Substitutions in a nanobody designed against a CpXC domain-containing protein

The target is a CpXC domain-containing protein from Bacteroidota.

Target sequence: MKNNYLCPKCRAELKIKDYIIFSAETEKGIKGIILLSPKLGDYTIIHDDNFKYEEGEHIDFFCPVCRSSLAIPEVNKDLAEVIMIDEKNVEYKIVFSEIAGKKCTIKIKDQNIIEAFGEDADEYQNFWGVGPRY

Starting nanobody, numbered sequentially along the chain: DVQLVESGGGLVQAGGSLGLSCAASGTTIRGNFMGWYRQAPGKQREMVATSFDEDSTIYADSAKGRFTISRDNAKNTVYLQMNSLKPEDTAVYYCNYFKLLGGGTARNYWGQGTQVTVSS

Nothing here was measured: all structures and effects on binding are computational predictions.

The first step makes Phe52Asp in the nanobody's CDR2 and Ala106Tyr in its CDR3. Phe52 rests against target Ile16 and Lys17, and Ala106 forms backbone hydrogen bonds with target His47 and Asp49. The result is a large predicted loss, so the starting design remains the current lead. The variant cannot be placed reliably on the target. Aspartate may be a poor cover for Ile16, or tyrosine may crowd the paired backbones.

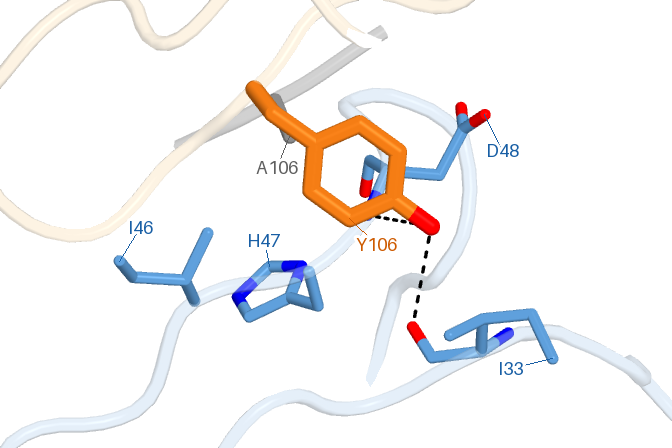
Ala106Tyr near target Ile33, Ile46, His47 and Asp48, with the old side chain in gray, the new one in orange and target residues in blue. Throughout, dashed lines are the polar contacts of just the one model drawn; the text goes by what most predictions agree on, which may be fewer bonds.

The second step combines Thr57Phe, Thr105Trp, Arg107Ser and Asn108Tyr. Thr57 grazes target Ile16, and Thr105 grazes target Ile46 and His47. Arg107 forms a salt bridge with target Asp49, and Asn108 lies against target Asp48. Predicted affinity is far lower, and no dependable complex emerges. Removing a positive charge beside the target's aspartates is one plausible cause, though the added aromatic rings could also contribute.

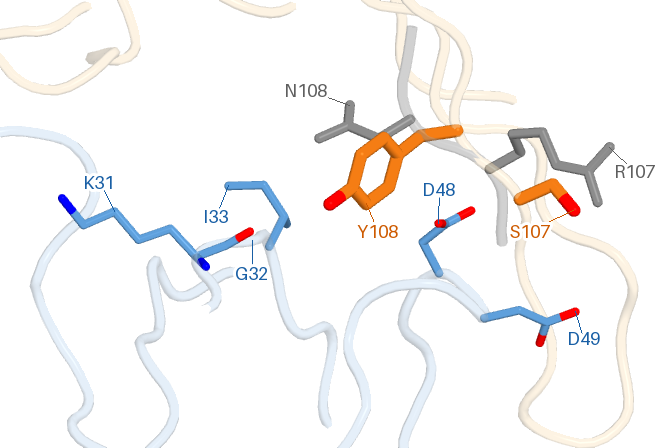
Asn108Tyr and Arg107Ser, shown with target Lys31, Ile33, Asp48 and Asp49.

Next come Phe52Ser, Phe98Val, Leu100Asn and Arg107Ser. Besides Phe52 and Arg107, these replace Phe98, which sits against target Ile33, Leu35 and His47, and Leu100, which leans on target Tyr19. The set is predicted to be very harmful, and the binding mode becomes uncertain. Shrinking several hydrophobic side chains while removing a salt bridge probably leaves too little to hold the interface together.

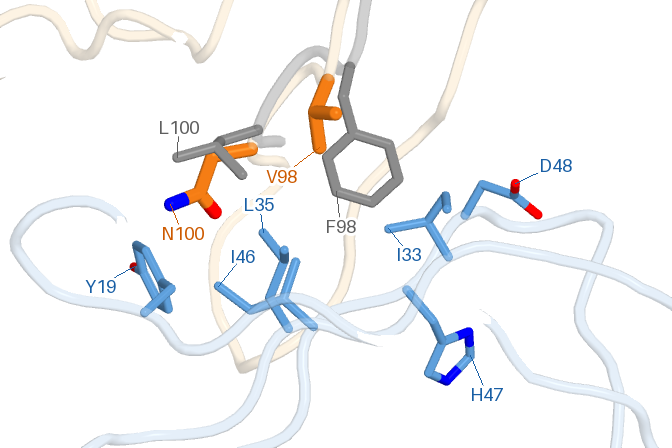
Phe98Val and Leu100Asn, shown with target Tyr19, Ile33, Leu35 and His47.

The fourth step pairs Leu100Phe, at the contact with target Tyr19, with Arg107Asp, at the salt bridge to target Asp49. This variant is far inferior by the score and has no well-defined position on the target. Charge reversal beside target Asp48 and Asp49 probably turns attraction into repulsion, although the phenylalanine may also fit poorly.

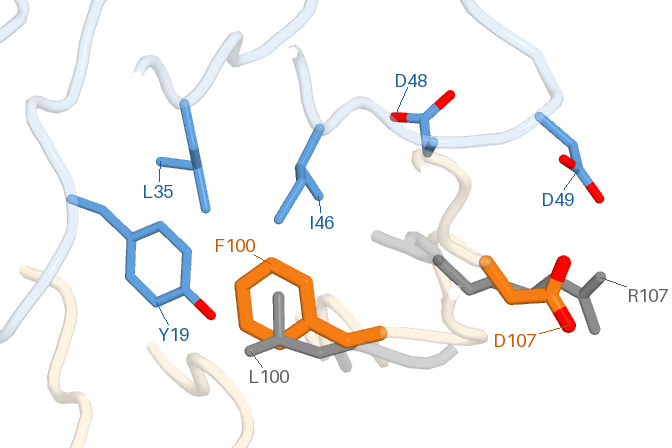
Leu100Phe and Arg107Asp, shown with target Tyr19, Leu35, Asp48 and Asp49.

The fifth step makes Phe33Lys and Ala106Arg. Phe33, in CDR1, covers a hydrophobic patch formed by target Ile16, Tyr19, Ile21 and Leu35, while Ala106 supplies the backbone pairing with target His47 and Asp49. The variant is predicted to bind much more weakly, and its placement is unreliable. Burying a lysine in that patch would be costly, and arginine may be too long for position 106.

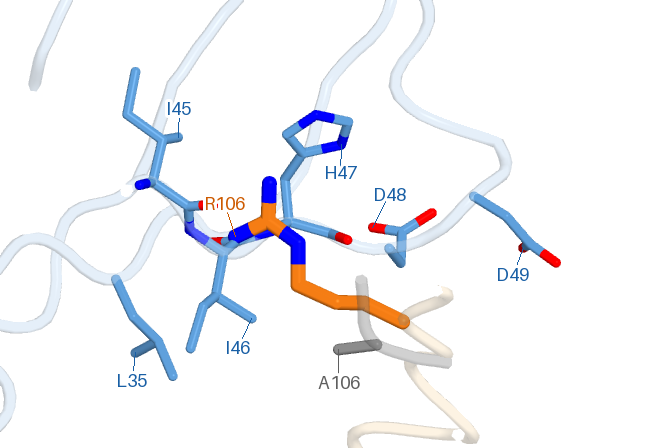
Ala106Arg near target Leu35, Ile46, His47 and Asp49, with the variant laid onto the earlier design's pose.

The sixth step tries Thr50Ser and Phe98Trp. Thr50 only brushes target Ile16 and Ile21, whereas Phe98 is seated against target Ile33, Leu35 and His47. The predicted loss is large, with no trustworthy complex. Tryptophan may overfill the space at position 98, but the loss of the threonine's methyl group cannot be ruled out as a cause.

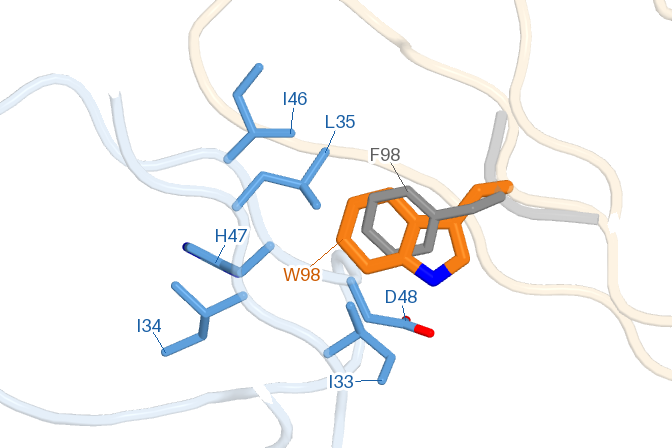
Phe98Trp, shown with target Ile33, Leu35, His47 and Asp48.

The seventh step introduces Glu54Asp and Thr105Leu. Glu54 has no lasting contact with the target, and Thr105 lightly touches target Ile46 and His47. The pair is predicted to be helpful, and this design becomes the current lead. Leu105 lies against target Asp49, while Asp54 stays clear of the target. The nanobody's Gly104 gains a backbone hydrogen bond with target His47, Phe52 reaches target Tyr19, and Phe98 reaches target Asp48. Its Met47 loses a backbone bond with target Pro64. A closer fit of CDR3 may account for the gain, but neither substitution is tested alone.

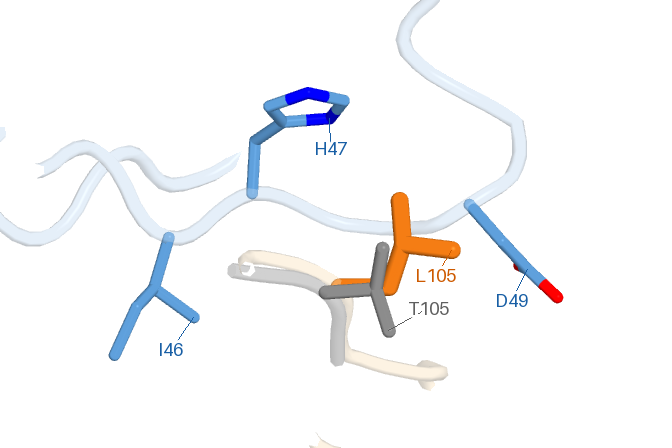
Thr105Leu, shown with target Ile46, His47 and Asp49.

On this lead, the eighth step makes Thr50His, Ser56Tyr, Ala106Arg and Asn108Lys. Thr50 grazes target Ile21, and Ser56 touches target Ile16. Ala106 pairs with the backbone of target His47 and Asp49, and Asn108 rests on target Asp48, hydrogen-bonding to it through its own backbone. Predicted affinity is much lower, and the docking is unresolved. Every replacement is larger, so crowding may outweigh any attraction between the new positive charges and the target's aspartates.

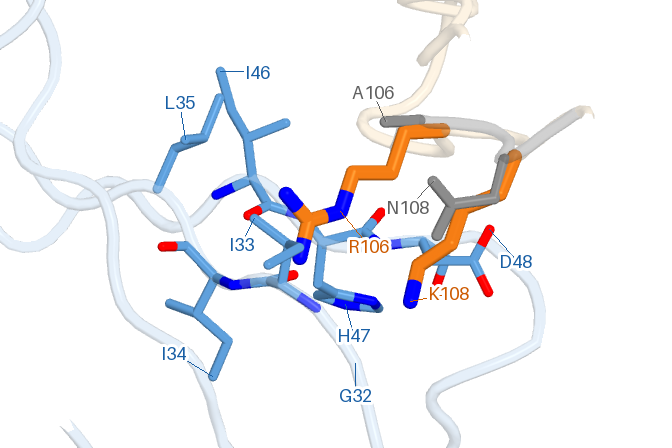
Ala106Arg and Asn108Lys near target Ile33, His47 and Asp48, with the variant laid onto the earlier design's pose.

The ninth step combines Asp55Gly, Phe98Leu, Asn108Glu and a reversion, Leu105Thr. Asp55 makes no persistent target contact. Phe98 touches target Ile33, Leu35 and Asp48, Leu105 touches target Asp49, and Asn108 touches target Asp48. The combination is superior by the score and becomes the current lead, retaining Asp54.

Glu108 now extends to target Gly32 and Ile33 and hydrogen-bonds to the Ile33 backbone. It keeps the backbone bond to target Asp48, despite the nearness of their like charges. Leu98 contacts only target Leu35, Thr105 makes glancing contacts, and Gly55 has no steady partner. The nanobody's Met47 regains target Ile21 and its bond with Pro64, while the contacts of Phe52 with target Tyr19 and Gly104 with target His47 recede and Arg107 no longer rests on target Asp49. The smaller leucine may leave room for the glutamate to reach Ile33, but their contributions cannot be separated.

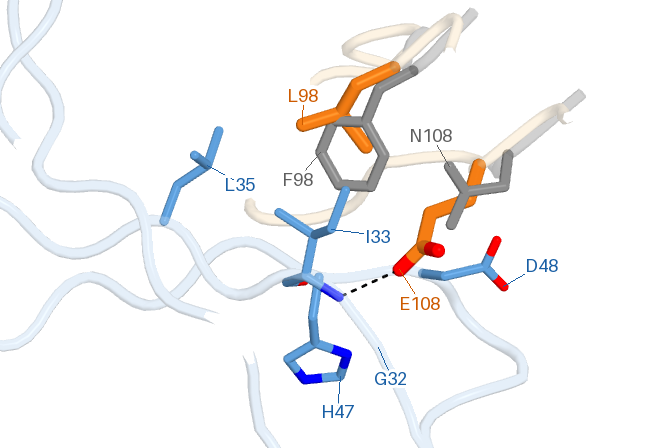
Asn108Glu and Phe98Leu, shown with target Gly32, Ile33, Leu35 and Asp48.

The tenth step makes Phe33Ile, Phe52Glu, Gly104Ile and Glu108Thr. Phe33 covers target Ile16, Tyr19 and Leu35, and Phe52 lies on target Ile16 and Lys17. Gly104 skims target Ile45 through His47, and Glu108 spans target Gly32, Ile33 and Asp48. The variant is predicted to bind more weakly than the current lead. The isoleucine at 33 keeps only target Tyr19, and Thr108 keeps only the backbone bond to target Asp48. Glu52 retains its neighbors, Ile104 makes only light contact, and the nanobody's Thr50 settles against target Ile16. Reduced reach at positions 33 and 108 is the likeliest explanation.

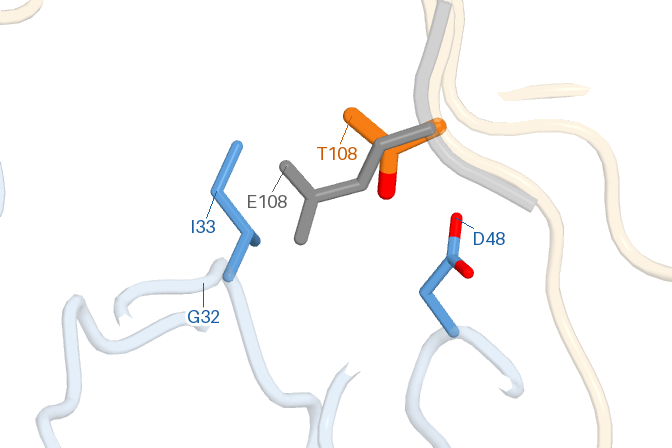
Glu108Thr, shown with target Gly32, Ile33 and Asp48.

The eleventh step brings Ser56Gly, Leu98Ser, Ala106Leu and Glu108Pro. Ser56 brushes target Ile16 and Lys17, Leu98 touches target Leu35, Ala106 bonds to the backbone of target His47, and Glu108 bonds to target Ile33 and Asp48. The outcome is a large predicted loss. Leu106 adds packing with target Leu35, Ile46 and His47, and Gly56 still skims target Ile16. However, Ser98 loses steady contact, and Pro108, which has no backbone NH, makes neither of glutamate's hydrogen bonds. The framework shifts too: Glu46 gains a salt bridge to target Arg67, while Met47 leaves target Ile21 and Pro64. The added contacts apparently cannot repay those removed.

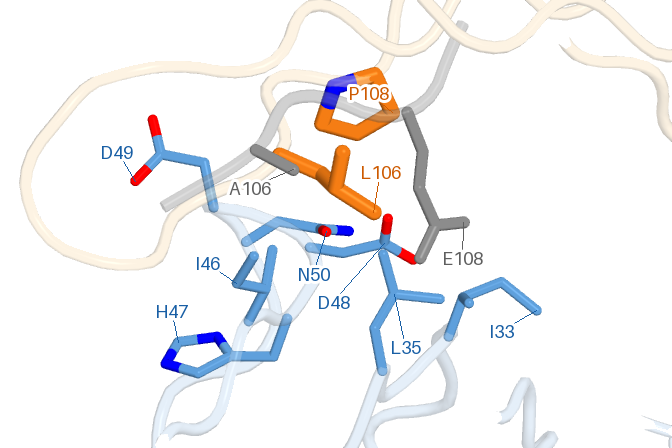
Ala106Leu and Glu108Pro, shown with target Ile33, Leu35, Ile46, His47 and Asp48.

The twelfth step tries Ser56Phe, Thr105Met, Arg107Tyr and Glu108Met. Ser56 lightly touches target Ile16 and Lys17, and Thr105 skims target Ile46, His47 and Asp49. In this lead Arg107 forms its salt bridge with target Asp48, next to Glu108 and its bond to target Ile33. The set is predicted to be strongly harmful and yields no credible binding mode. Giving up both the salt bridge and the glutamate's side-chain hydrogen bond may be responsible.

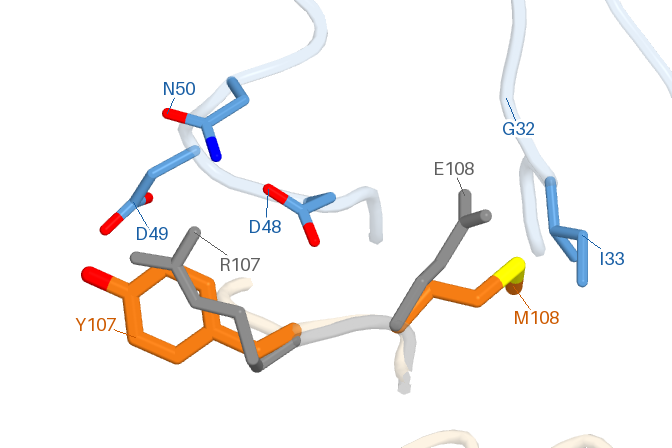
Glu108Met and Arg107Tyr near target Gly32, Ile33, Asp48 and Asp49, with the variant laid onto the earlier design's pose.

The thirteenth step pairs Ser51Asp with Glu108Leu. Ser51 is in slight contact with target Ile16, and Glu108 holds target Gly32, Ile33 and Asp48. Predicted affinity is far lower, and the complex is poorly defined. Leucine removes the like-charge pairing with Asp48, but its side chain cannot hydrogen-bond to the Ile33 backbone. A new charge near Ile16 may also hurt.

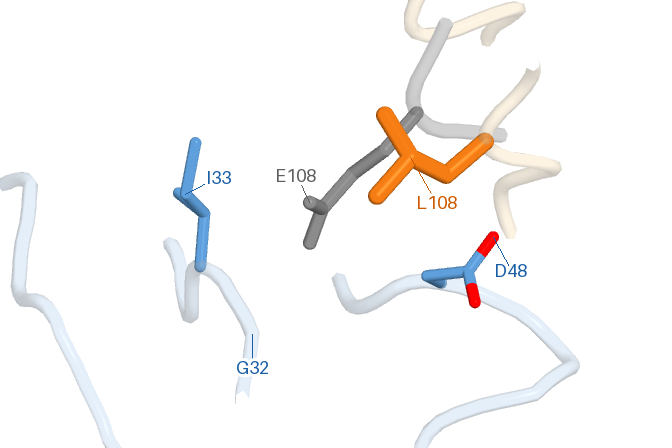
Glu108Leu, shown with target Gly32, Ile33 and Asp48.

The fourteenth step makes Phe52Ala, against target Ile16 and Lys17, and Leu100Ile, against target Tyr19. The variant is markedly inferior by the score. Ala52 keeps the same neighbors with a much smaller side chain, and Ile100 only grazes target Tyr19 and Leu35. The nanobody's Asp53 and Asp54 engage target Lys17, and Gln44 bonds to target Arg67. Meanwhile Met47 loses target Ile21, and Glu108 loses target Gly32 and its bond to Ile33. The new polar contacts seem a poor substitute for close hydrophobic packing.

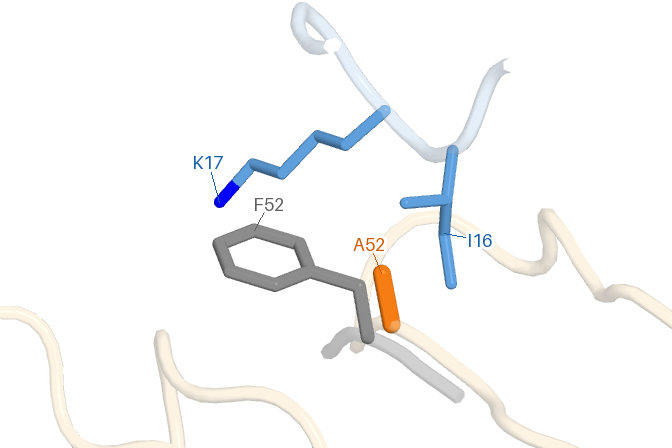
Phe52Ala, shown with target Ile16 and Lys17.

The fifteenth step makes Arg30Ile and Thr105Ser. Arg30, in CDR1, has no stable target partner, and Thr105 skims target Ile46, His47 and Asp49. This gives a predicted gain, and the design becomes the current lead. Ser105 hydrogen-bonds to target Asp49, a natural partner for a hydroxyl group, which may explain the improvement. Ile30 stays off the target, so the contacts do not account for any effect it has.

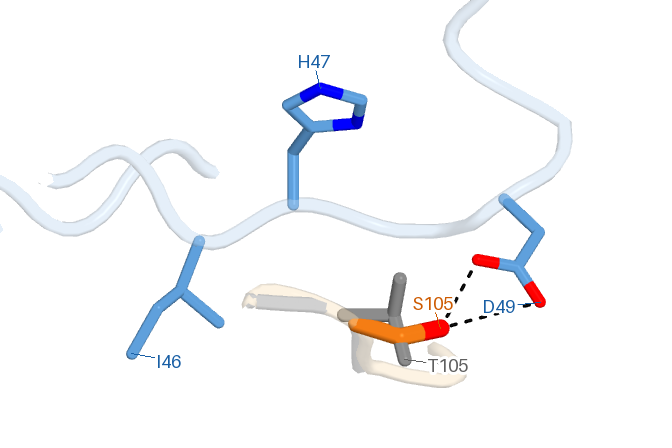
Thr105Ser, shown with target Ile46, His47 and Asp49.

The sixteenth step tries Ser56Asp and Ser105Trp. Ser56 rests on target Ile16, and Ser105 bonds to target Asp49. The pair is predicted to be harmless but no real improvement, so the current lead stands. Asp56 keeps Ile16 and adds a salt bridge with target Lys17, while Trp105 trades the hydrogen bond for packing along target His47, Asp48 and Asp49. Phe33 picks up target Ile21 and Phe52 picks up target Tyr19, but Ala106 loses its backbone bond to Asp49. These changes may roughly cancel. Tryptophan is tolerated here, which suggests it was not the sole problem in the second step.

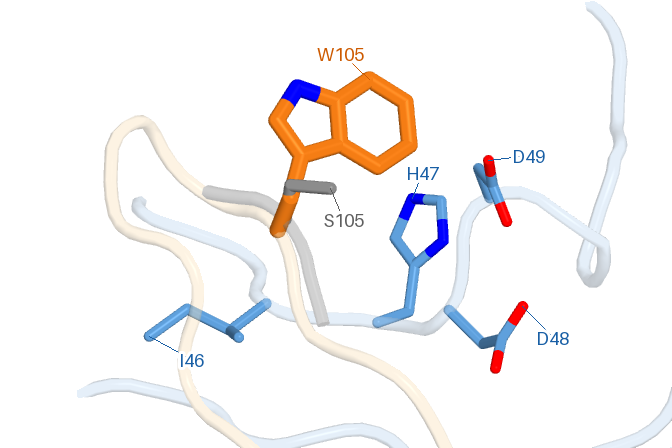
Ser105Trp, shown with target Ile46, His47, Asp48 and Asp49.

The best design overall comes from the fifteenth step. It differs from the start by Arg30Ile, Glu54Asp, Asp55Gly, Phe98Leu, Thr105Ser and Asn108Glu. It is far superior to the start by the score, and its interface is predicted with confidence.

Final nanobody: DVQLVESGGGLVQAGGSLGLSCAASGTTIIGNFMGWYRQAPGKQREMVATSFDDGSTIYADSAKGRFTISRDNAKNTVYLQMNSLKPEDTAVYYCNYLKLLGGGSAREYWGQGTQVTVSS

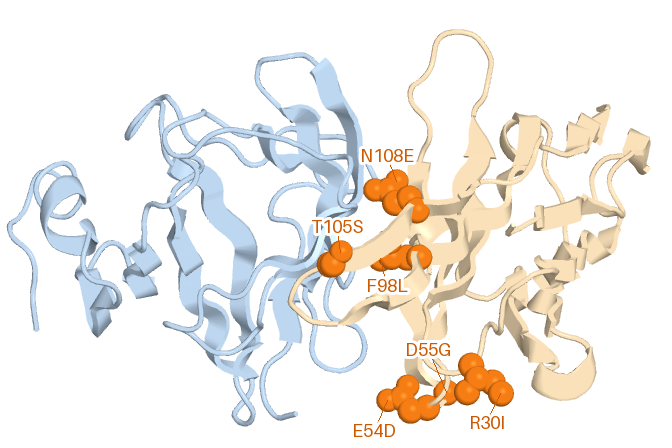
The whole final complex, with the target in pale blue, the nanobody in pale orange and side chains that differ from the start as orange spheres.

Because substitutions always came in groups, preferences at single positions are inferences. The predictions favor well-fitted hydrophobic side chains over target Ile16, Tyr19 and Leu35, supplied by the nanobody's Phe33, Phe52, Leu98 and Leu100. Phenylalanine is also tolerated at 98. The unchanged Ile58 covers target Glu13, Leu14 and Ile16. In the framework, Met47 covers target Ile21, Pro64 and Val65, and Gln44 meets target Lys31 and Arg67.

Along target His47 to Asp49, the predictions favor backbone pairing through a small Ala106, a positive Arg107 for the aspartates, and a Glu108 long and polar enough to bond to the backbone of target Ile33. Position 105 is more permissive, with serine offering a hydrogen bond to target Asp49. The predictions argue against smaller or charged residues at 33 and 52, valine, serine or tryptophan at 98, replacing Leu100, added bulk at 106, removing the positive charge at 107, and nonpolar residues at 108.